User: The target is FAD assembly factor SdhE from Alphaproteobacteria: MTVIPDSPDVVLRPKQKAVLFRAMRRTMSEVERIMQRFIAQELVHMDDVACDRFSELLNQSDADLWDWLTGIKTPPVSVNREDLHRLERYRRE

The starting nanobody, numbered sequentially along its chain, is: QVQLQESGGGSVQAGGSLKLSCAASGRTSSIVMMGWFRQAPGQDREFVATIFRDGDKIYADSVKGRFTISRDNAKNTGYLQMNSLKPEDTAVYYCAALVLRRGGPSSAPFYWGQGTQVTVSS

A model of the two together, with the target as the first chain:
Amino acid sequence: MTVIPDSPDVVLRPKQKAVLFRAMRRTMSEVERIMQRFIAQELVHMDDVACDRFSELLNQSDADLWDWLTGIKTPPVSVNREDLHRLERYRRE
Amino acid sequence: QVQLQESGGGSVQAGGSLKLSCAASGRTSSIVMMGWFRQAPGQDREFVATIFRDGDKIYADSVKGRFTISRDNAKNTGYLQMNSLKPEDTAVYYCAALVLRRGGPSSAPFYWGQGTQVTVSS
Repeated sequence: MTVIPDSPDVVLRPKQKAVLFRAMRRTMSEVERIMQRFIAQELVHMDDVACDRFSELLNQSDADLWDWLTGIKTPPVSVNREDLHRLERYRRE
Repeated sequence: QVQLQESGGGSVQAGGSLKLSCAASGRTSSIVMMGWFRQAPGQDREFVATIFRDGDKIYADSVKGRFTISRDNAKNTGYLQMNSLKPEDTAVYYCAALVLRRGGPSSAPFYWGQGTQVTVSS
């Protein structure tokens, strides 16, 4: 048996924990799936500036996020469109 | 890759205590946090508590001061001590683990237990 060290491969910074906390508190299955894929692919590489932007975006309701990601509603100008496009990538298989 | 097994659920009267356990097996070195969620019939799943590998803890407001999350790294087991239980704490409690690696996995990073029922009678 190879003894794997107890040290984790990843140690999250406080702002990464904040993004994670917001991402994992979703109530819509479709949004939850997007967040799980986003976390798996992006969280470990995010710097603090990106974390701050995404924490603010993820404070939005699941209904609003879903409507914007699907194009049912136009997002307000205060919402960063590039960040929305990053999330939309994970909407499709 | 990671399996979670919950235990410790049951029935108690209001004011009582229960301790839930979540034993993790498999590639546990990749777990960055373990946590608990709960779901009552007809309700959305609700966050309860999480503990990060570095020991940071987060609690839902509804359980602060009554619930304590902890972990035993040697046993790869998380615990949720639930004191001063109320009927509104009645739910199925799910253990969850988040797995992240620097190489970026292509699969879903969350693993869930099967759930354990907690019933609090008035």

Advisor: All structures and outcomes here are computed predictions, not measurements.

User: What does Ser106Pro do in the nanobody's CDR3?

Advisor: Ser106 has no stable contact with the target. The variant scores level with the start, which is retained. Proline only grazes target Ala40, probably too lightly to matter.

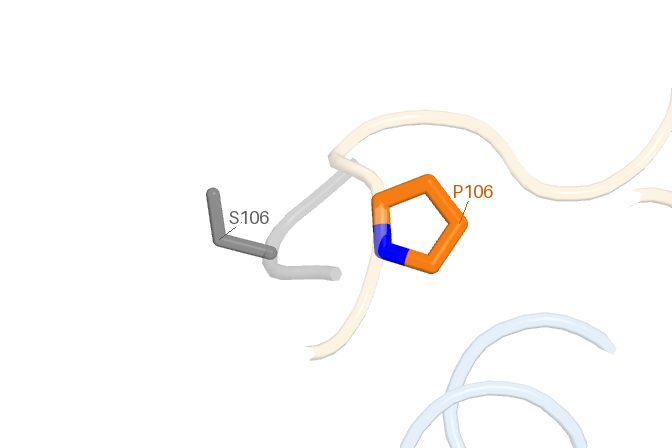
Ser106Pro is overlaid with the old side chain gray and the new orange, with no target residue (otherwise blue) near enough to draw. Throughout, dashed lines are the polar contacts of just the one model drawn; some don't hold up in repeat predictions, and the text doesn't count them.

User: What about Leu100Phe, Ala108Leu and Phe110Trp together?

Advisor: In CDR3, Leu100 touches target Val10, Leu12, Ile39 and Val44, Ala108 has no steady partner, and Phe110 meets target Met24, Gln36 and Ile39. The variant scores above the start and becomes the best design so far.

In a shifted pose, Phe100 meets target Pro8, Val10 and Val44. Leu108 lies against target Ala40, Leu43 and Val44, forming a backbone hydrogen bond with Ala40. Trp110 reaches target Leu20 and bonds to the Gln36 backbone. Fuller coverage of this hydrophobic surface may explain the joint gain.

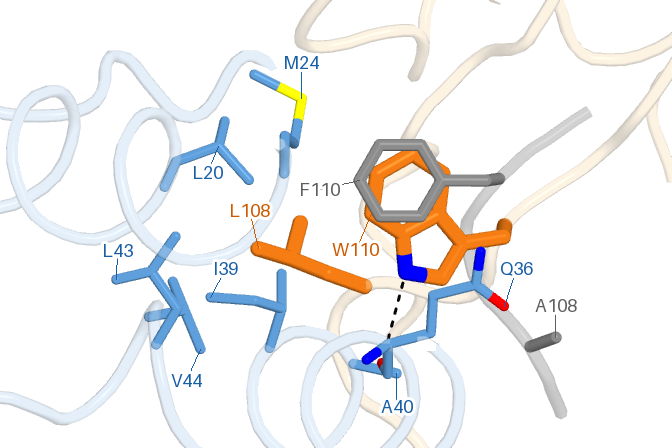
Phe110Trp and Ala108Leu are shown with target Leu20, Met24, Gln36, Ala40, Leu43 and Val44.

User: And Leu98Tyr, Phe100Met and Ser106Arg?

Advisor: Leu98 contacts target Leu20 and Ile39, Phe100 covers target Pro8, Val10 and Val44, and Ser106 now touches target Ala40. This scores below the best design so far. Tyr98 and Met100 both reach target Leu12, but the Pro8 and Ala40 contacts of positions 100 and 106 go. The pose shifts and binder Arg45 loses its salt bridge to target Glu32, which may contribute.

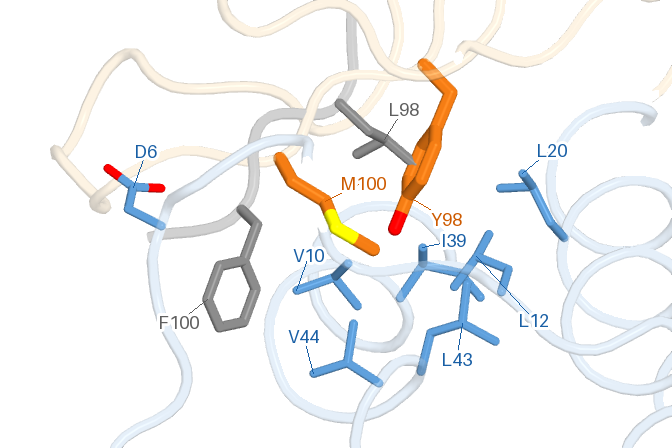
Phe100Met and Leu98Tyr appear among target Val10, Leu12, Leu20, Ile39 and Val44.

User: How do Val32His, Phe52Trp and Trp110Val fare?

Advisor: Val32 in CDR1 touches target Val10 and Leu12; Phe52 in CDR2, target Leu12, Lys17 and Leu20; and Trp110, target Leu20, Met24 and Gln36. The variant scores far below the best design so far. The pose moves, and although Trp52 adds target Phe21, His32 loses Leu12 and Val110 loses Leu20. Valine may be too small here, though its effect is not isolated.

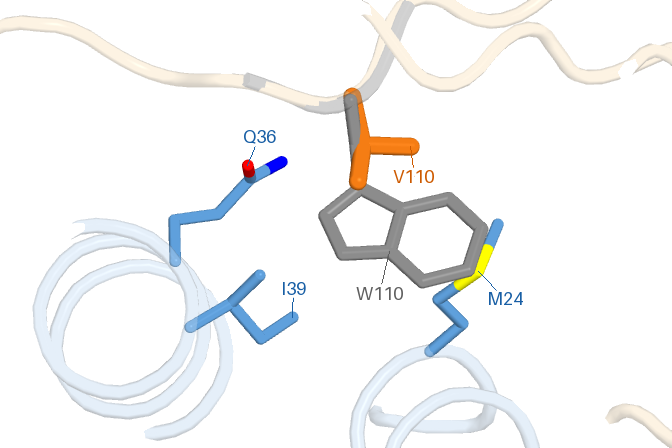
Trp110Val is overlaid beside target Met24, Gln36 and Ile39.

User: What about Val32Phe, Pro105Gln and Leu108Val?

Advisor: Val32 rests on target Val10 and Leu12, Pro105 brushes target Gln41, and Leu108 covers target Ala40, Leu43 and Val44. Together the edits score far below the best design so far. No reliable pose emerges, so contacts cannot explain the drop.

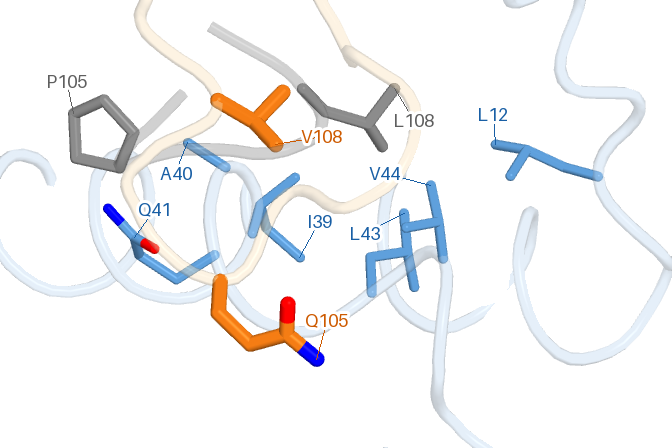
Leu108Val and Pro105Gln are shown near target Ala40, Gln41, Leu43 and Val44.

User: And Asp56Asn?

Advisor: Asp56 in CDR2 forms a salt bridge with target Lys17. The score hardly moves, and aspartate stays. Neutral asparagine only skims Lys17, suggesting that this bridge is dispensable.

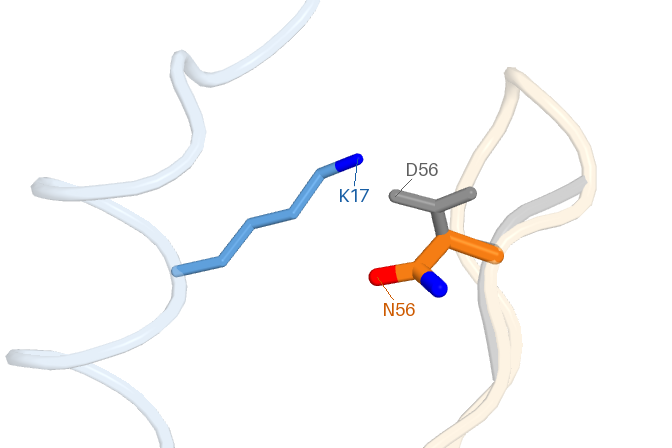
Asp56Asn is shown beside target Lys17.

User: What happens with Thr50Gly and Leu108Ala?

Advisor: Thr50 in CDR2 grazes target Met24, while Leu108 sits against target Ala40, Leu43 and Val44. The pair scores below the best design so far. Gly50 has no lasting contact, and Ala108 keeps the backbone bond to Ala40 but loses the packing. That loss is a plausible cause, though glycine could also loosen CDR2.

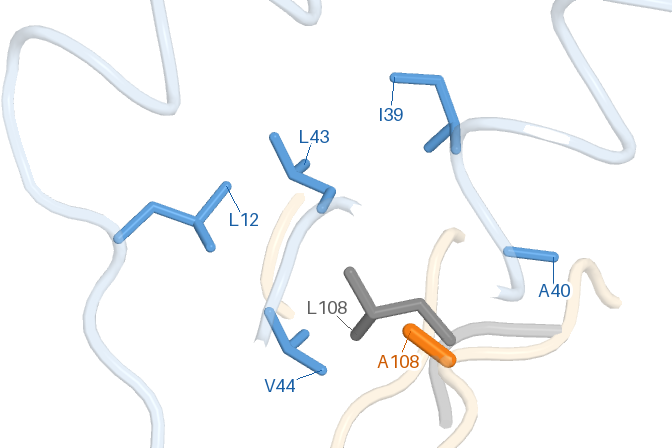
Leu108Ala appears with target Leu12, Ile39, Ala40, Leu43 and Val44.

User: How about Asp56Glu, Ser107Pro and Leu108Pro?

Advisor: Asp56 pairs with target Lys17. Ser107 and Leu108 both make backbone bonds to target Ala40, and Ser107 also bonds to target His45. This variant scores far below the best design so far. Glu56 preserves the salt bridge, but those hydrogen bonds vanish, along with Leu108's packing against target Leu43 and Val44. Proline lacks a backbone NH and restricts the loop, which probably suits this stretch poorly.

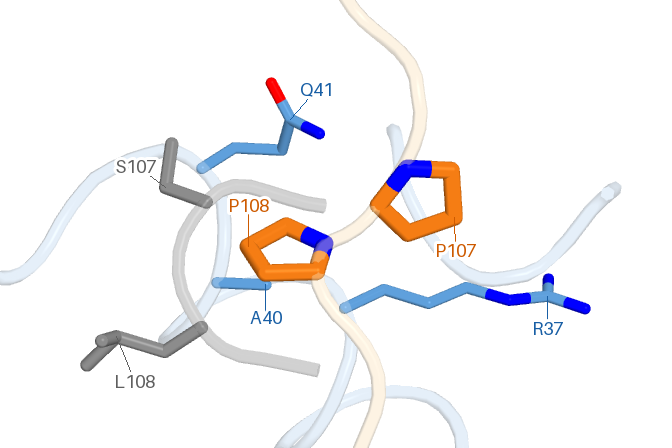
Leu108Pro and Ser107Pro are overlaid near target Arg37, Ala40 and Gln41.

User: And Asp56Ser?

Advisor: This removes the salt bridge from Asp56 to target Lys17. It scores about even with the best design so far and is not kept. Serine hydrogen-bonds to Lys17 instead, again suggesting that the charge is optional.

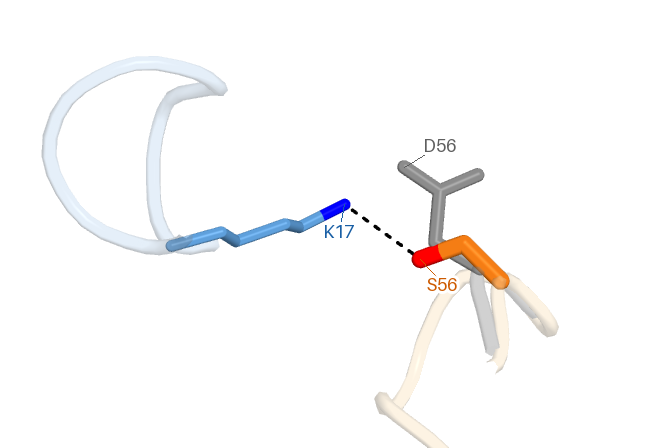
Asp56Ser is shown with target Lys17.

User: What do Met34Arg and Arg101Leu do?

Advisor: Neither Met34 in CDR1 nor Arg101 in CDR3 steadily touches the target. The variant scores above the best design so far, and both edits carry forward. The new residues have no steady partners either. Elsewhere, binder Asp44 gains target Met28, Ser106 takes over bonding to target His45 from Ser107, and both serines lose target Ala40. These exchanges do not clearly explain the gain.

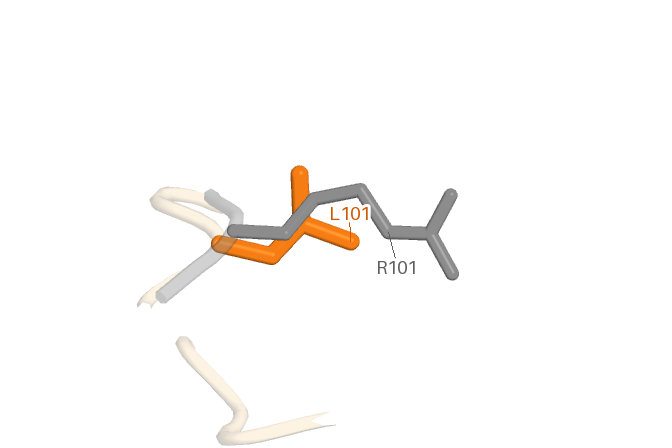
Arg101Leu is shown with no target residue close enough to draw.

User: What about Phe52Arg?

Advisor: Phe52 lies against target Leu12, Lys17 and Leu20. Arginine scores far below the best design so far. Its pose is uncertain, but a positive charge would plausibly be unwelcome between two leucines and a lysine.

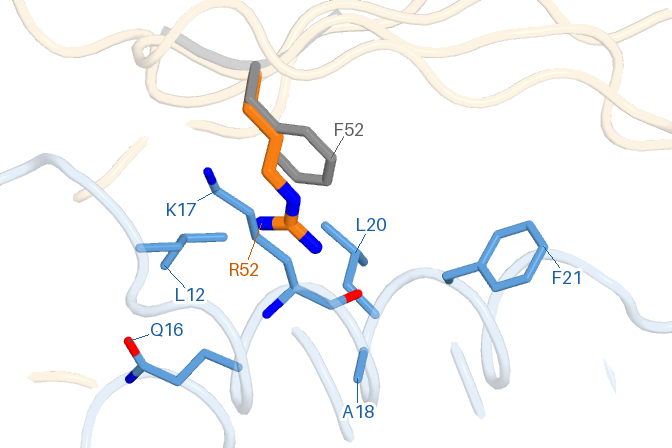
Phe52Arg is laid onto the earlier pose, near target Leu12, Lys17, Leu20 and Phe21.

User: And Thr50Trp with Leu108Trp?

Advisor: Thr50 now touches target Met24, while Leu108 bonds to target Ala40 and contacts Leu43 and Val44. The score falls far below that of the best design so far, with no dependable pose. Either bulky ring might crowd the interface.

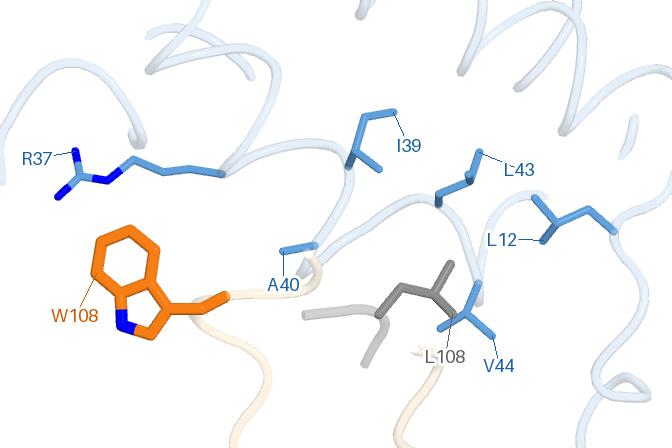
Leu108Trp is laid onto the earlier pose, near target Ile39, Ala40, Leu43 and Val44.

User: What does Trp110Phe do alone?

Advisor: Trp110 contacts target Leu20, Met24, Gln36 and Ile39, and bonds to the Gln36 backbone. The reversion scores below the best design so far. Phenylalanine loses Leu20 and the hydrogen bond, suggesting that tryptophan's larger ring and NH group are useful.

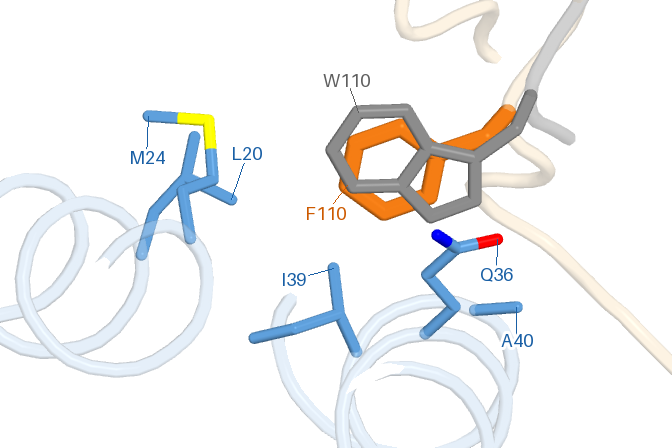
Trp110Phe appears with target Leu20, Met24, Gln36 and Ile39.

User: And Trp110Asn?

Advisor: This replaces the same ring, spanning target Leu20, Met24, Gln36 and Ile39. It scores far below the best design so far. Asparagine holds no steady contact and the pose shifts, so a small polar group apparently cannot fill this largely hydrophobic site.

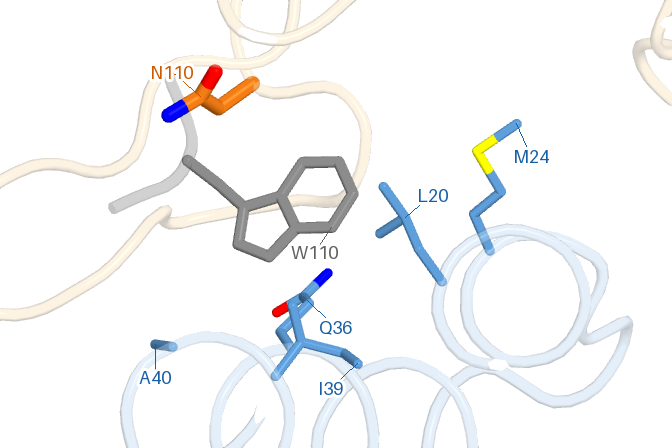
Trp110Asn is shown among target Leu20, Met24, Gln36 and Ile39.

User: How do Phe52Leu and Ser106Thr fare?

Advisor: Phe52 touches target Leu12, Lys17 and Leu20, and Ser106 makes a backbone bond to target His45. The pair scores far below the best design so far. Thr106 keeps that bond and adds target Val44, whereas Leu52 trades both target leucines for Phe21. Losing the aromatic ring seems the likelier cause, though the edits are not separated.

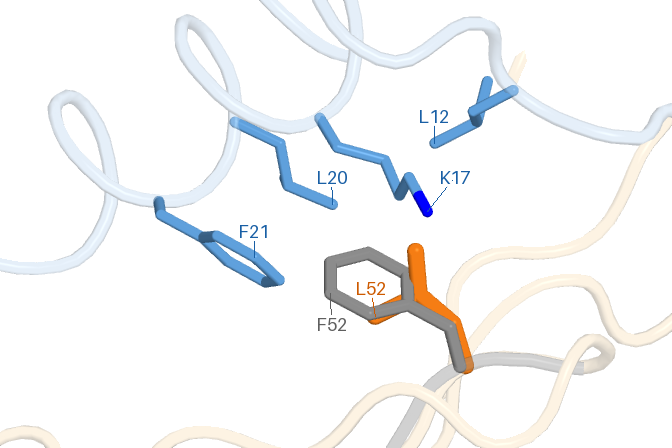
Phe52Leu appears beside target Leu12, Lys17, Leu20 and Phe21.

User: What about Ile58Met?

Advisor: Ile58 in CDR2 rests on target Phe21. Methionine scores above the best design so far and is kept. It retains Phe21 and adds target Lys17, probably because its flexible, unbranched chain reaches farther.

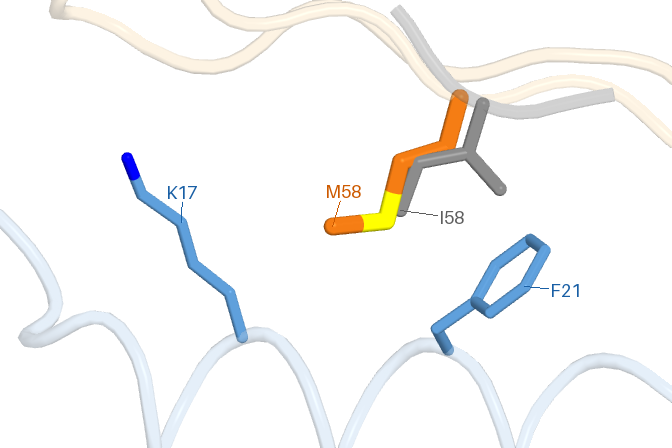
Ile58Met is shown with target Lys17 and Phe21.

User: And Ser30Gln, Leu108Tyr and Pro109Trp?

Advisor: Ser30 grazes target Ser7, Leu108 engages target Ala40, Leu43 and Val44, and Pro109 brushes Ala40. The variant scores on a par with the best design so far and is not adopted. Tyr108 adds target Leu12 and a bond to the Asp9 backbone, Gln30 skims target Val10, and Trp109 finds no steady partner. Losses elsewhere, including binder Phe52's contact with target Leu20, may offset the additions.

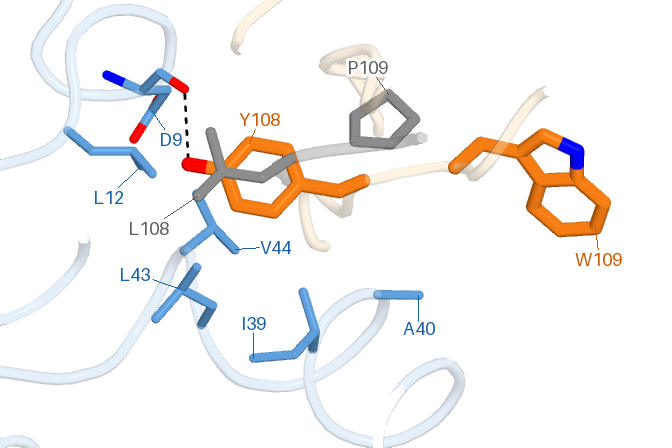
Leu108Tyr and Pro109Trp appear with target Asp9, Leu12, Ala40, Leu43 and Val44.

User: Which design is best overall, and what does this target want?

Advisor: The best carries Met34Arg, Ile58Met, Leu100Phe, Arg101Leu, Ala108Leu and Phe110Trp, and scores far above the start, with a confidently predicted interface: QVQLQESGGGSVQAGGSLKLSCAASGRTSSIVMRGWFRQAPGQDREFVATIFRDGDKMYADSVKGRFTISRDNAKNTGYLQMNSLKPEDTAVYYCAALVFLRGGPSSLPWYWGQGTQVTVSS

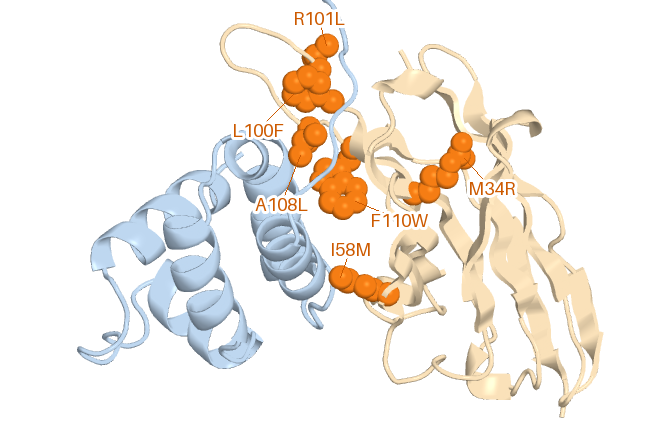
The final complex shows the target in pale blue and the binder in pale orange, with changed side chains as orange spheres.

The predictions favor broad hydrophobic coverage. Single edits support tryptophan at binder position 110 against target Leu20, Met24, Gln36 and Ile39, phenylalanine at 52 against target Leu12, Lys17 and Leu20, and methionine at 58 across target Lys17 and Phe21.

Combined edits support binder Leu108 beside target Leu43 and Val44, with its backbone bond to Ala40, and binder Phe100 against target Val10 and Val44. Binder Arg34 and Leu101 help as a pair for unclear reasons, while position 56 tolerates neutral polar side chains.

The predictions disfavor shrinking position 110 or putting arginine at 52. Less certainly, they also argue against leucine at 52, prolines at 107 and 108, smaller residues at 108, and paired tryptophans at 50 and 108.